The starting design is a nanobody (VHH) of 124 residues, modelled against a bacterial HPt domain-containing protein. All effects on binding, like the structures behind them, are computed rather than measured.

Target sequence: MLKGPPSESGRFRKRKPASDTGNKIRPINFERAITVFDGDETFLRKLLKDFLKNAEGQIQNIRQGISDKNPEIVWREAHSVKGSAMNLTANNLSDLAFELEKIGKSGILEGSAEVLEKLETAFYCLKTYVKDKFEEPKKRGADHENPDCR

Starting nanobody: QVQLVESGGSLVQPGGSLRLSCAASGRTEDIERQGWFRQAPGKEREFVAAILVFGDLTNYADSAKGRFTLSRDNTKNTVYLQMNSLKPDDTAVYYCAASAGGRSLRKPGGLDYWGQGTQVTVSS

Modelled complex:
Amino acid sequence: MLKGPPSESGRFRKRKPASDTGNKIRPINFERAITVFDGDETFLRKLLKDFLKNAEGQIQNIRQGISDKNPEIVWREAHSVKGSAMNLTANNLSDLAFELEKIGKSGILEGSAEVLEKLETAFYCLKTYVKDKFEEPKKRGADHENPDCR
Amino acid sequence: QVQLVESGGSLVQPGGSLRLSCAASGRTEDIERQGWFRQAPGKEREFVAAILVFGDLTNYADSAKGRFTLSRDNTKNTVYLQMNSLKPDDTAVYYCAASAGGRSLRKPGGLDYWGQGTQVTVSS
């Protein structure tokens, strides 16, 4: 007799820490991202292109929201960036967006400028990494070409 | 805590159409992916279609392309599967599923939340 869906025991897991070296964090794990889309690289490339364009504007909106002391704009935009980045296995970017979301939802923007700076750096690293990966594929171990990303 | 409720399953003749609905409730702000799987008697559950909530991008199984359309109503946290040109092979229990992302979109093990299923029967 068929059982219902293969729902697990309902326990949510935190995102597993990257098993990368302790010195550098890759902006995205392409092998895992492609697995999420069952090998559909064309769809992944389209999603990445759309994401990078949209996220750049969203990060600008977060910057403006902090400048305008508008916590609602900050958490709404950060929430969107978090979700999109998670879909793409851009976990560092997603974690930083989540920090900004939490700050915005608290209504108190102390510390947000520091997290935004980290988010902007992570976004730049992701954008550069994606360009390098698609325009001239490189091994993941090409460390001397990676930006100073954390 | 997300609850998914399917509706719209019915008996239809070959060539007919159905529209399935999947309403999400609870902590829906964490849902990043929502879609449909189906399971025919004696077969494994298989992917039908899914939508990525941000960006509203859709992905379809080959068996669904051109016949099924997935759409989302953001104001109701509801996903619809419009099924046209139905065939006897489409007979199955259709399950709505959702997750917070970061796992396979097209395999059951990658989805955190599941509905109870709605029966679709295509028979002459």

Residues are numbered sequentially along each chain, not by an antibody scheme. All three CDRs meet a largely helical surface. In CDR1, the backbone of Glu29 hydrogen-bonds to target His79, Glu32 rests against target Gly83 and Asn87, and Arg33 hydrogen-bonds to Asn87. In CDR2, Leu52 and Leu57 cover target Phe43 and Leu47, Leu52 also reaches Phe37, and Phe54 lies on target Ser84. In CDR3, Leu105 contacts target Val36 and Phe37, while Ser104 and Arg106 engage target Asp38 through a hydrogen bond and a salt bridge, respectively. Framework Trp114 touches target Pro5.

## Variant 1: L105I

The CDR3 substitution L105I is predicted to impair binding relative to the starting design. Leu105 packs against target Phe37 and forms a backbone-to-backbone hydrogen bond with target Val36, whereas the isoleucine variant cannot be placed reliably. Isoleucine is equally hydrophobic but branches next to the backbone, which may disturb this close approach.

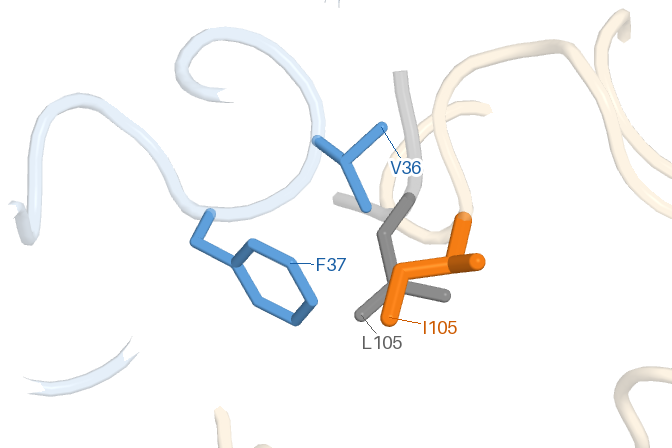
L105I near target Val36 and Phe37, with the old side chain in gray, the new one in orange and target residues in blue. The close-ups each come from a single predicted structure, whose polar contacts are dashed; a bond that most other predictions lack is treated as absent in the text.

## Variant 2: P108L

With P108L, also in CDR3, the design ranks lower. Pro108 has no persistent target contact, yet replacing it leaves the binding mode uncertain. The contacts offer no explanation, although proline restricts the backbone and may help shape the loop.

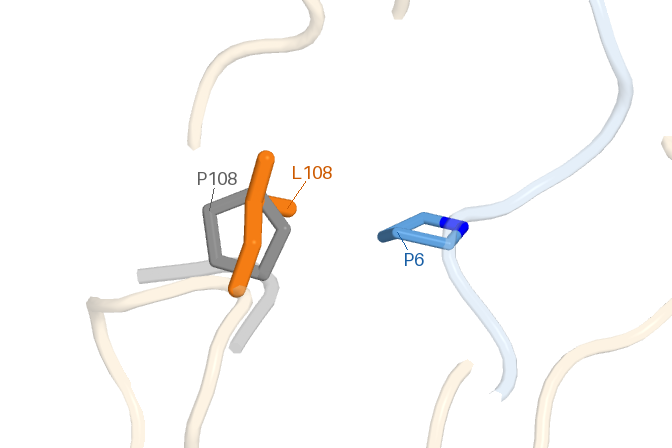
P108L, overlaid on the earlier pose, near target Pro6.

## Variant 3: G55S

G55S in CDR2 is superior by the score and becomes the current lead. Gly55 makes no lasting contact, while serine grazes target Leu47. So light a touch hardly explains the gain, and reduced loop flexibility may contribute.

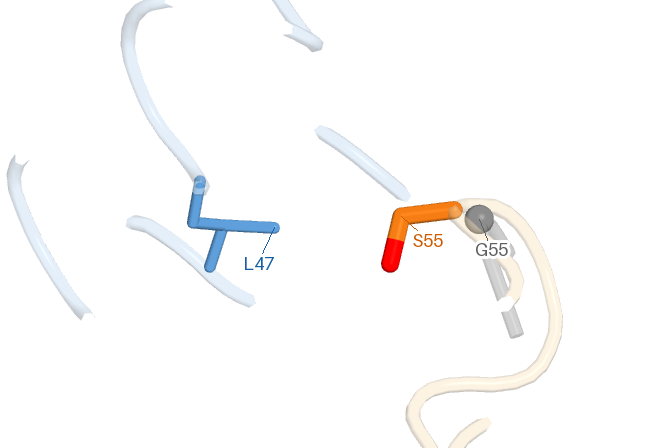
G55S beside target Leu47.

## Variant 4: G101D

Introducing G101D into CDR3 is predicted to impair binding severely. Gly101 only brushes target Met86 and Asn87, and with aspartate no dependable pose emerges. There may be too little room for a charged side chain, or the loop may need a backbone conformation that glycine adopts most easily.

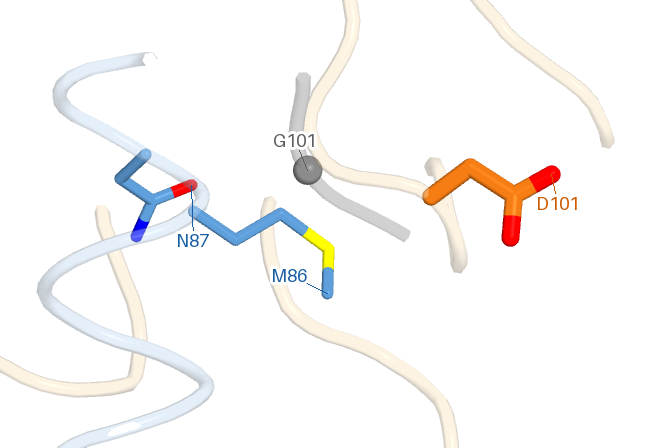
G101D, overlaid on the earlier pose, with target Met86 and Asn87.

## Variant 5: L57W and L105Y

Combining L57W in CDR2 with L105Y in CDR3 gives a variant that ranks lower than the current lead. Leu57 lies against target Phe43, Lys46 and Leu47, and Leu105 against target Val36 and Phe37. With both replaced by larger aromatics, the complex is not modelled with confidence. Crowding is plausible, but this variant cannot show which substitution is responsible.

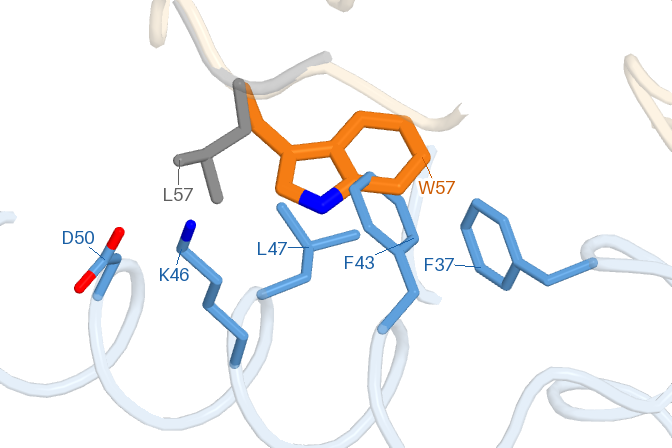
L57W, overlaid on the earlier pose, among target Phe37, Phe43, Lys46, Leu47 and Asp50.

## Variant 6: E32N

The CDR1 substitution E32N is predicted to improve binding markedly and joins G55S in the current lead. Glu32 merely rests on target Gly83, whereas asparagine packs against target Asn87 and hydrogen-bonds to it through both side chain and backbone. The pose shifts, adding a salt bridge from binder Asp30 to target Lys82 and contact between binder Leu52 and Asn87. A short, neutral amide that can both donate and accept hydrogen bonds appears to suit this polar helix face better than a longer acid.

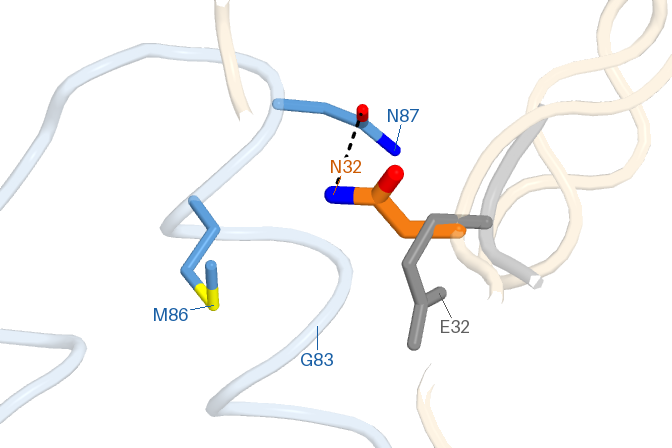
E32N with target Gly83, Met86 and Asn87.

## Variant 7: R106I

R106I in CDR3 is far inferior by the score. Both arginine and isoleucine pack against target Asp38, so the contacts alone do not account for the drop. One likely factor is electrostatic, since the substitution replaces a positive charge with a nonpolar group beside an acidic residue.

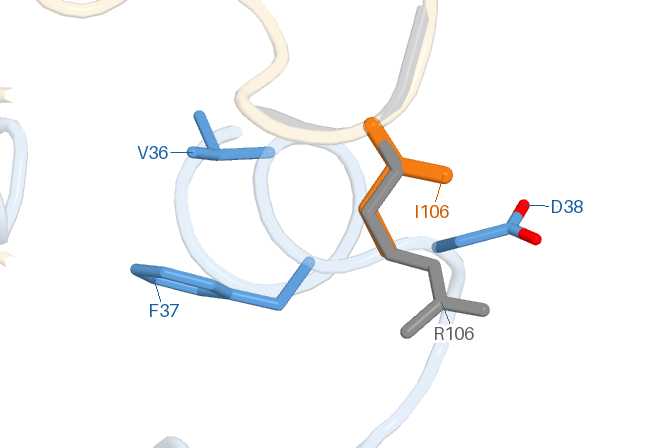
R106I, with the old binder overlaid on the new pose, near target Val36, Phe37 and Asp38.

## Variant 8: R103F and R106Y

When R103F and R106Y are made together in CDR3, the design ranks much lower. In the current lead, Arg103 skims target Val36 and Arg106 lies on target Asp38; the aromatic variant has no well-defined pose. Losing the charge at 106 would fit the result for R106I, but the contribution of position 103 cannot be separated.

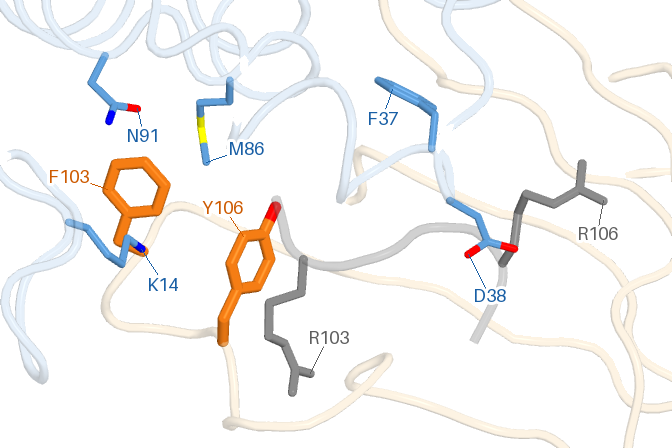
R106Y and R103F, overlaid on the earlier pose, with target residues including Phe37, Asp38 and Met86.

## Variant 9: T58A and R103K

Together, T58A in CDR2 and R103K in CDR3 are predicted to improve binding, and both are carried forward. Before and after, position 58 only grazes target Phe43 and position 103 target Val36. The differences lie elsewhere. Binder Asn32 exchanges its packing on target Asn87 for a hydrogen bond to the backbone of target Gly83, binder Asn59 hydrogen-bonds to target Asp40, and binder Arg106 reaches target Phe37. The benefit seems indirect and cannot be assigned to either substitution alone.

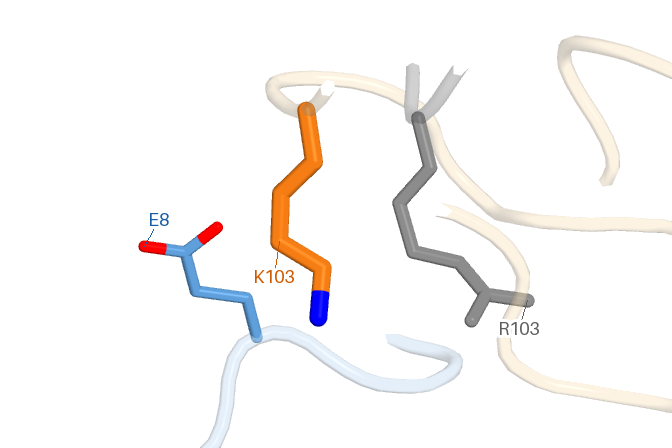
R103K near target Glu8.

## Variant 10: L57A and A100G

The pairing of L57A in CDR2 with A100G in CDR3 is inferior by the score. Leu57 now spans target Phe43, Lys46, Leu47 and Asp50, of which alanine retains only Phe43. Gly100 gives up alanine's faint contact with target Met86. Binder Glu29 also loses its hydrogen bond to target His79, and binder Arg106 leaves target Phe37. Reduced hydrophobic coverage is a reasonable explanation, though either substitution could contribute.

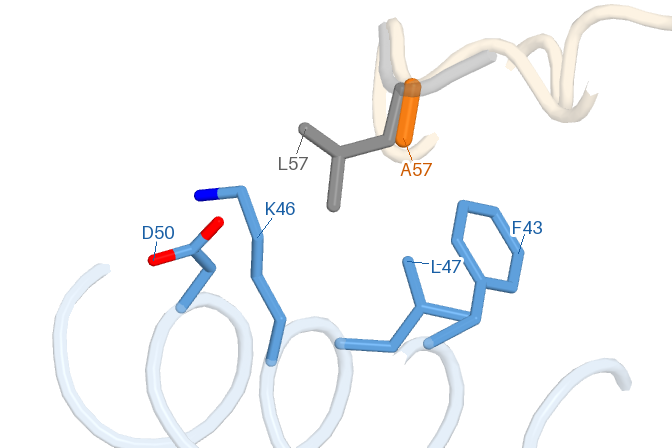
L57A facing target Phe43, Lys46, Leu47 and Asp50.

## Variant 11: G102V

G102V in CDR3 leaves predicted binding essentially unchanged and is not retained. Glycine brushes target Glu8 and Met86, while valine packs more fully on Met86. Binder Arg106 meanwhile loses contact with target Phe37. This position appears to have room for a small hydrophobic side chain, without net benefit.

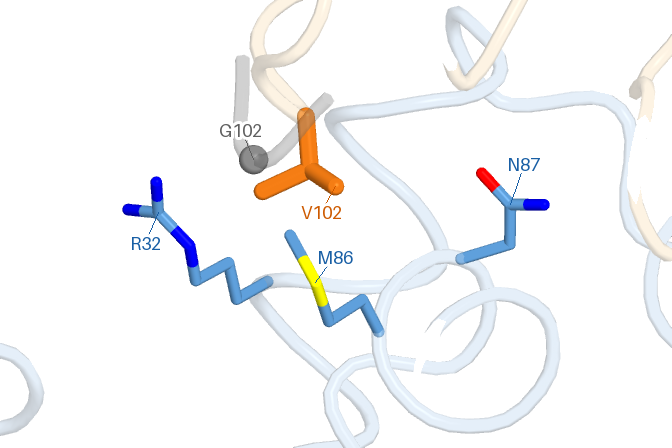
G102V with target Arg32, Met86 and Asn87.

## Variant 12: L57A

On its own, L57A ranks lower than the current lead. Alanine again keeps target Phe43 but cannot reach Lys46, Leu47 or Asp50. The pose shifts and binder Arg106 separates from target Phe37. Shortening Leu57 is therefore sufficient for a predicted loss without A100G, probably because a methyl group covers too little of this helix.

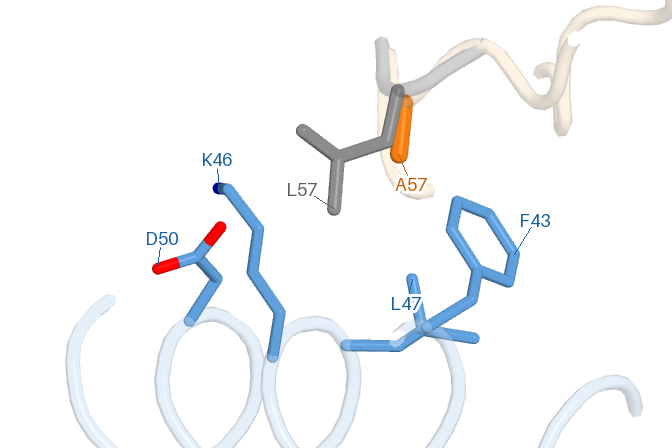
L57A alone, with target Phe43, Lys46, Leu47 and Asp50.

## Variant 13: S55R and R106T

A large predicted loss of binding follows S55R in CDR2 combined with R106T in CDR3. Ser55 lightly touches target Leu47, Asp50 and Ser84, whereas arginine packs on target Leu47 and Asn54 and forms a salt bridge with Asp50. Thr106 keeps target Asp38 but loses Phe37. In the shifted pose, binder Asn32 settles against target Gly83, but binder Leu52 leaves Phe37 and Asn59 loses its bond to target Asp40. The new salt bridge does not rescue the variant. The result fits the other replacements of Arg106, leaving the effect of S55R itself unresolved.

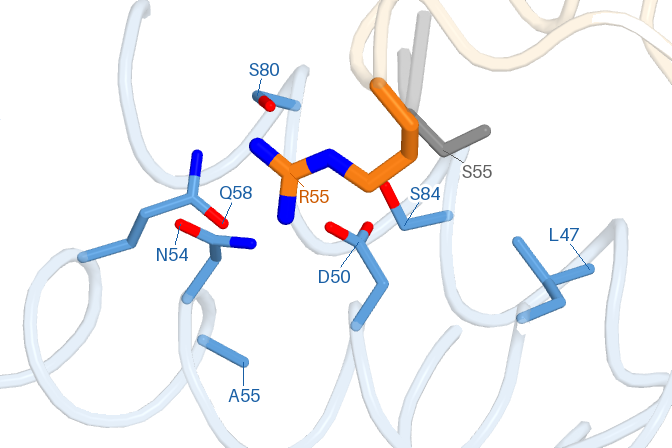
S55R among target residues including Leu47, Asp50 and Asn54.

## Variant 14: E29S

E29S in CDR1 ranks about level with the current lead, which is kept. Serine preserves the hydrogen bond to target His79, and binder Asn32 gains packing on target Gly83. Because position 29 makes this bond through its backbone, the glutamate side chain appears dispensable.

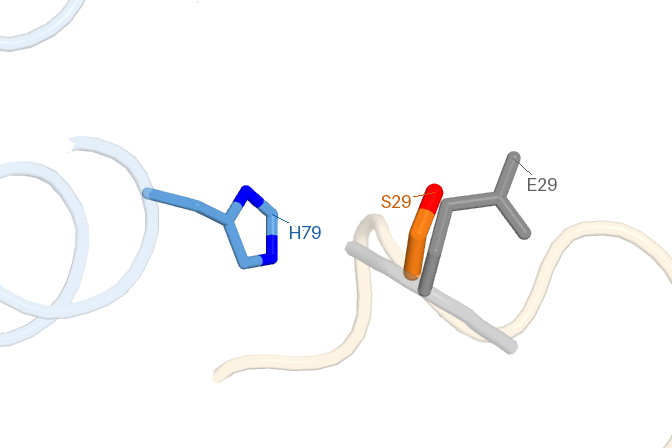
E29S next to target His79.

## Variant 15: L52I

The CDR2 substitution L52I is predicted to impair binding. Leucine bridges target Phe37, Phe43, Leu47 and Asn87, but isoleucine holds only Phe43 and Leu47. As the pose shifts, binder Asn32 trades its hydrogen bonds to target Gly83 and Asn87 for packing on Gly83 and a backbone-mediated bond to Asn87. Binder Arg33 gains a bond to the Asn87 backbone, while binder Phe54 leaves target His79. Moving a single branch point seems enough to alter how the neighbouring residues sit.

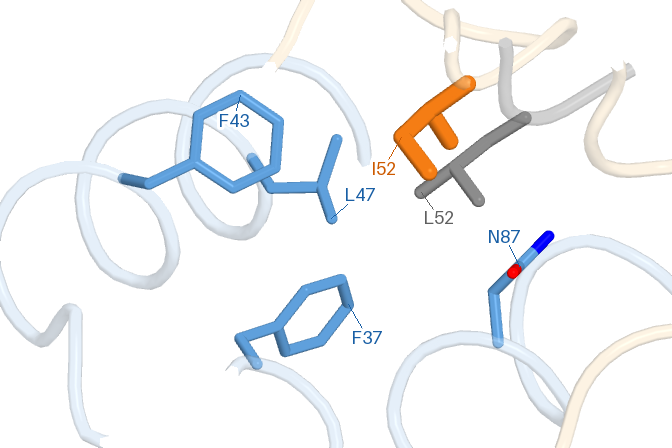
L52I with target Phe37, Phe43, Leu47 and Asn87.

## Variant 16: N32Q

With N32Q in CDR1, the design is substantially inferior by the score. Glutamine loses asparagine's hydrogen bonds to target Gly83 and Asn87 and lies against target Met86 instead. Binder Leu52 leaves Asn87 and Arg106 leaves target Phe37, and new hydrogen bonds from binder Ser104 and the Arg106 backbone to target Asp38 do not compensate. Glutamine shares asparagine's amide but glutamate's length, which suggests that the extra methylene carries the polar group past its partners.

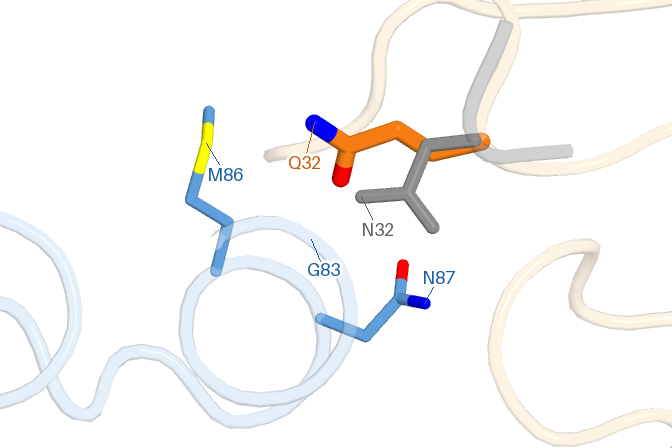
N32Q with target Gly83, Met86 and Asn87.

## Variant 17: L57W

Made alone in CDR2, L57W ranks far lower. Tryptophan retains leucine's contacts with target Phe43, Lys46, Leu47 and Asp50, and adds a hydrogen bond to Asp50. However, the pose shifts and binder Arg106 loses target Phe37. That contact also disappears in the neutral G102V variant, so it is an insufficient explanation. The bulky indole may fit only by displacing the nanobody from a better position.

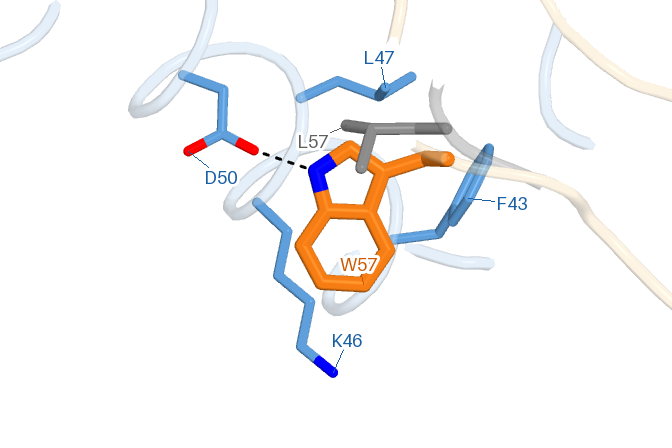
L57W against target Phe43, Lys46, Leu47 and Asp50.

## The final design and the target's preferences

The best design overall is variant 9, carrying E32N, G55S, T58A and R103K. It ranks far higher than the starting design, and its interface is predicted with confidence.

Final nanobody: QVQLVESGGSLVQPGGSLRLSCAASGRTEDINRQGWFRQAPGKEREFVAAILVFSDLANYADSAKGRFTLSRDNTKNTVYLQMNSLKPDDTAVYYCAASAGGKSLRKPGGLDYWGQGTQVTVSS

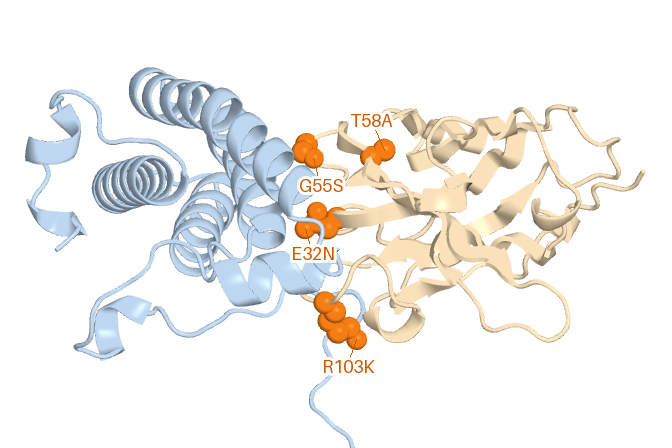
The final complex, with the target in pale blue, the binder in pale orange and the side chains that differ from the start as orange spheres.

On the target's polar helix face, the predictions favor a short amide at binder position 32, hydrogen-bonding to target Gly83 and Asn87. Binder Arg33, Phe54 and the backbone of position 29 complete this side of the interface, although the first two are never varied.

On the hydrophobic patch formed by target Phe37, Phe43 and Leu47, they favor leucine at binder positions 52, 57 and 105. Shape appears as important as hydrophobicity, since isoleucine fares worse at 52 and 105, and both alanine and tryptophan at 57.

At the acidic loop, they favor retaining binder Arg106 beside target Asp38. In the final model, binder Lys107 forms a salt bridge with that residue and Asn59 hydrogen-bonds to target Asp40.

Serine is preferred to glycine at binder position 55, while Ala58 and Lys103 are supported only as a pair. Positions 29 and 102 tolerate the substitutions tried, but Gly101 and Pro108 are best kept despite their sparse contacts. Overall, the predictions argue against lengthening residue 32, removing the charge at 106, or gaining a local contact at the expense of the surrounding fit.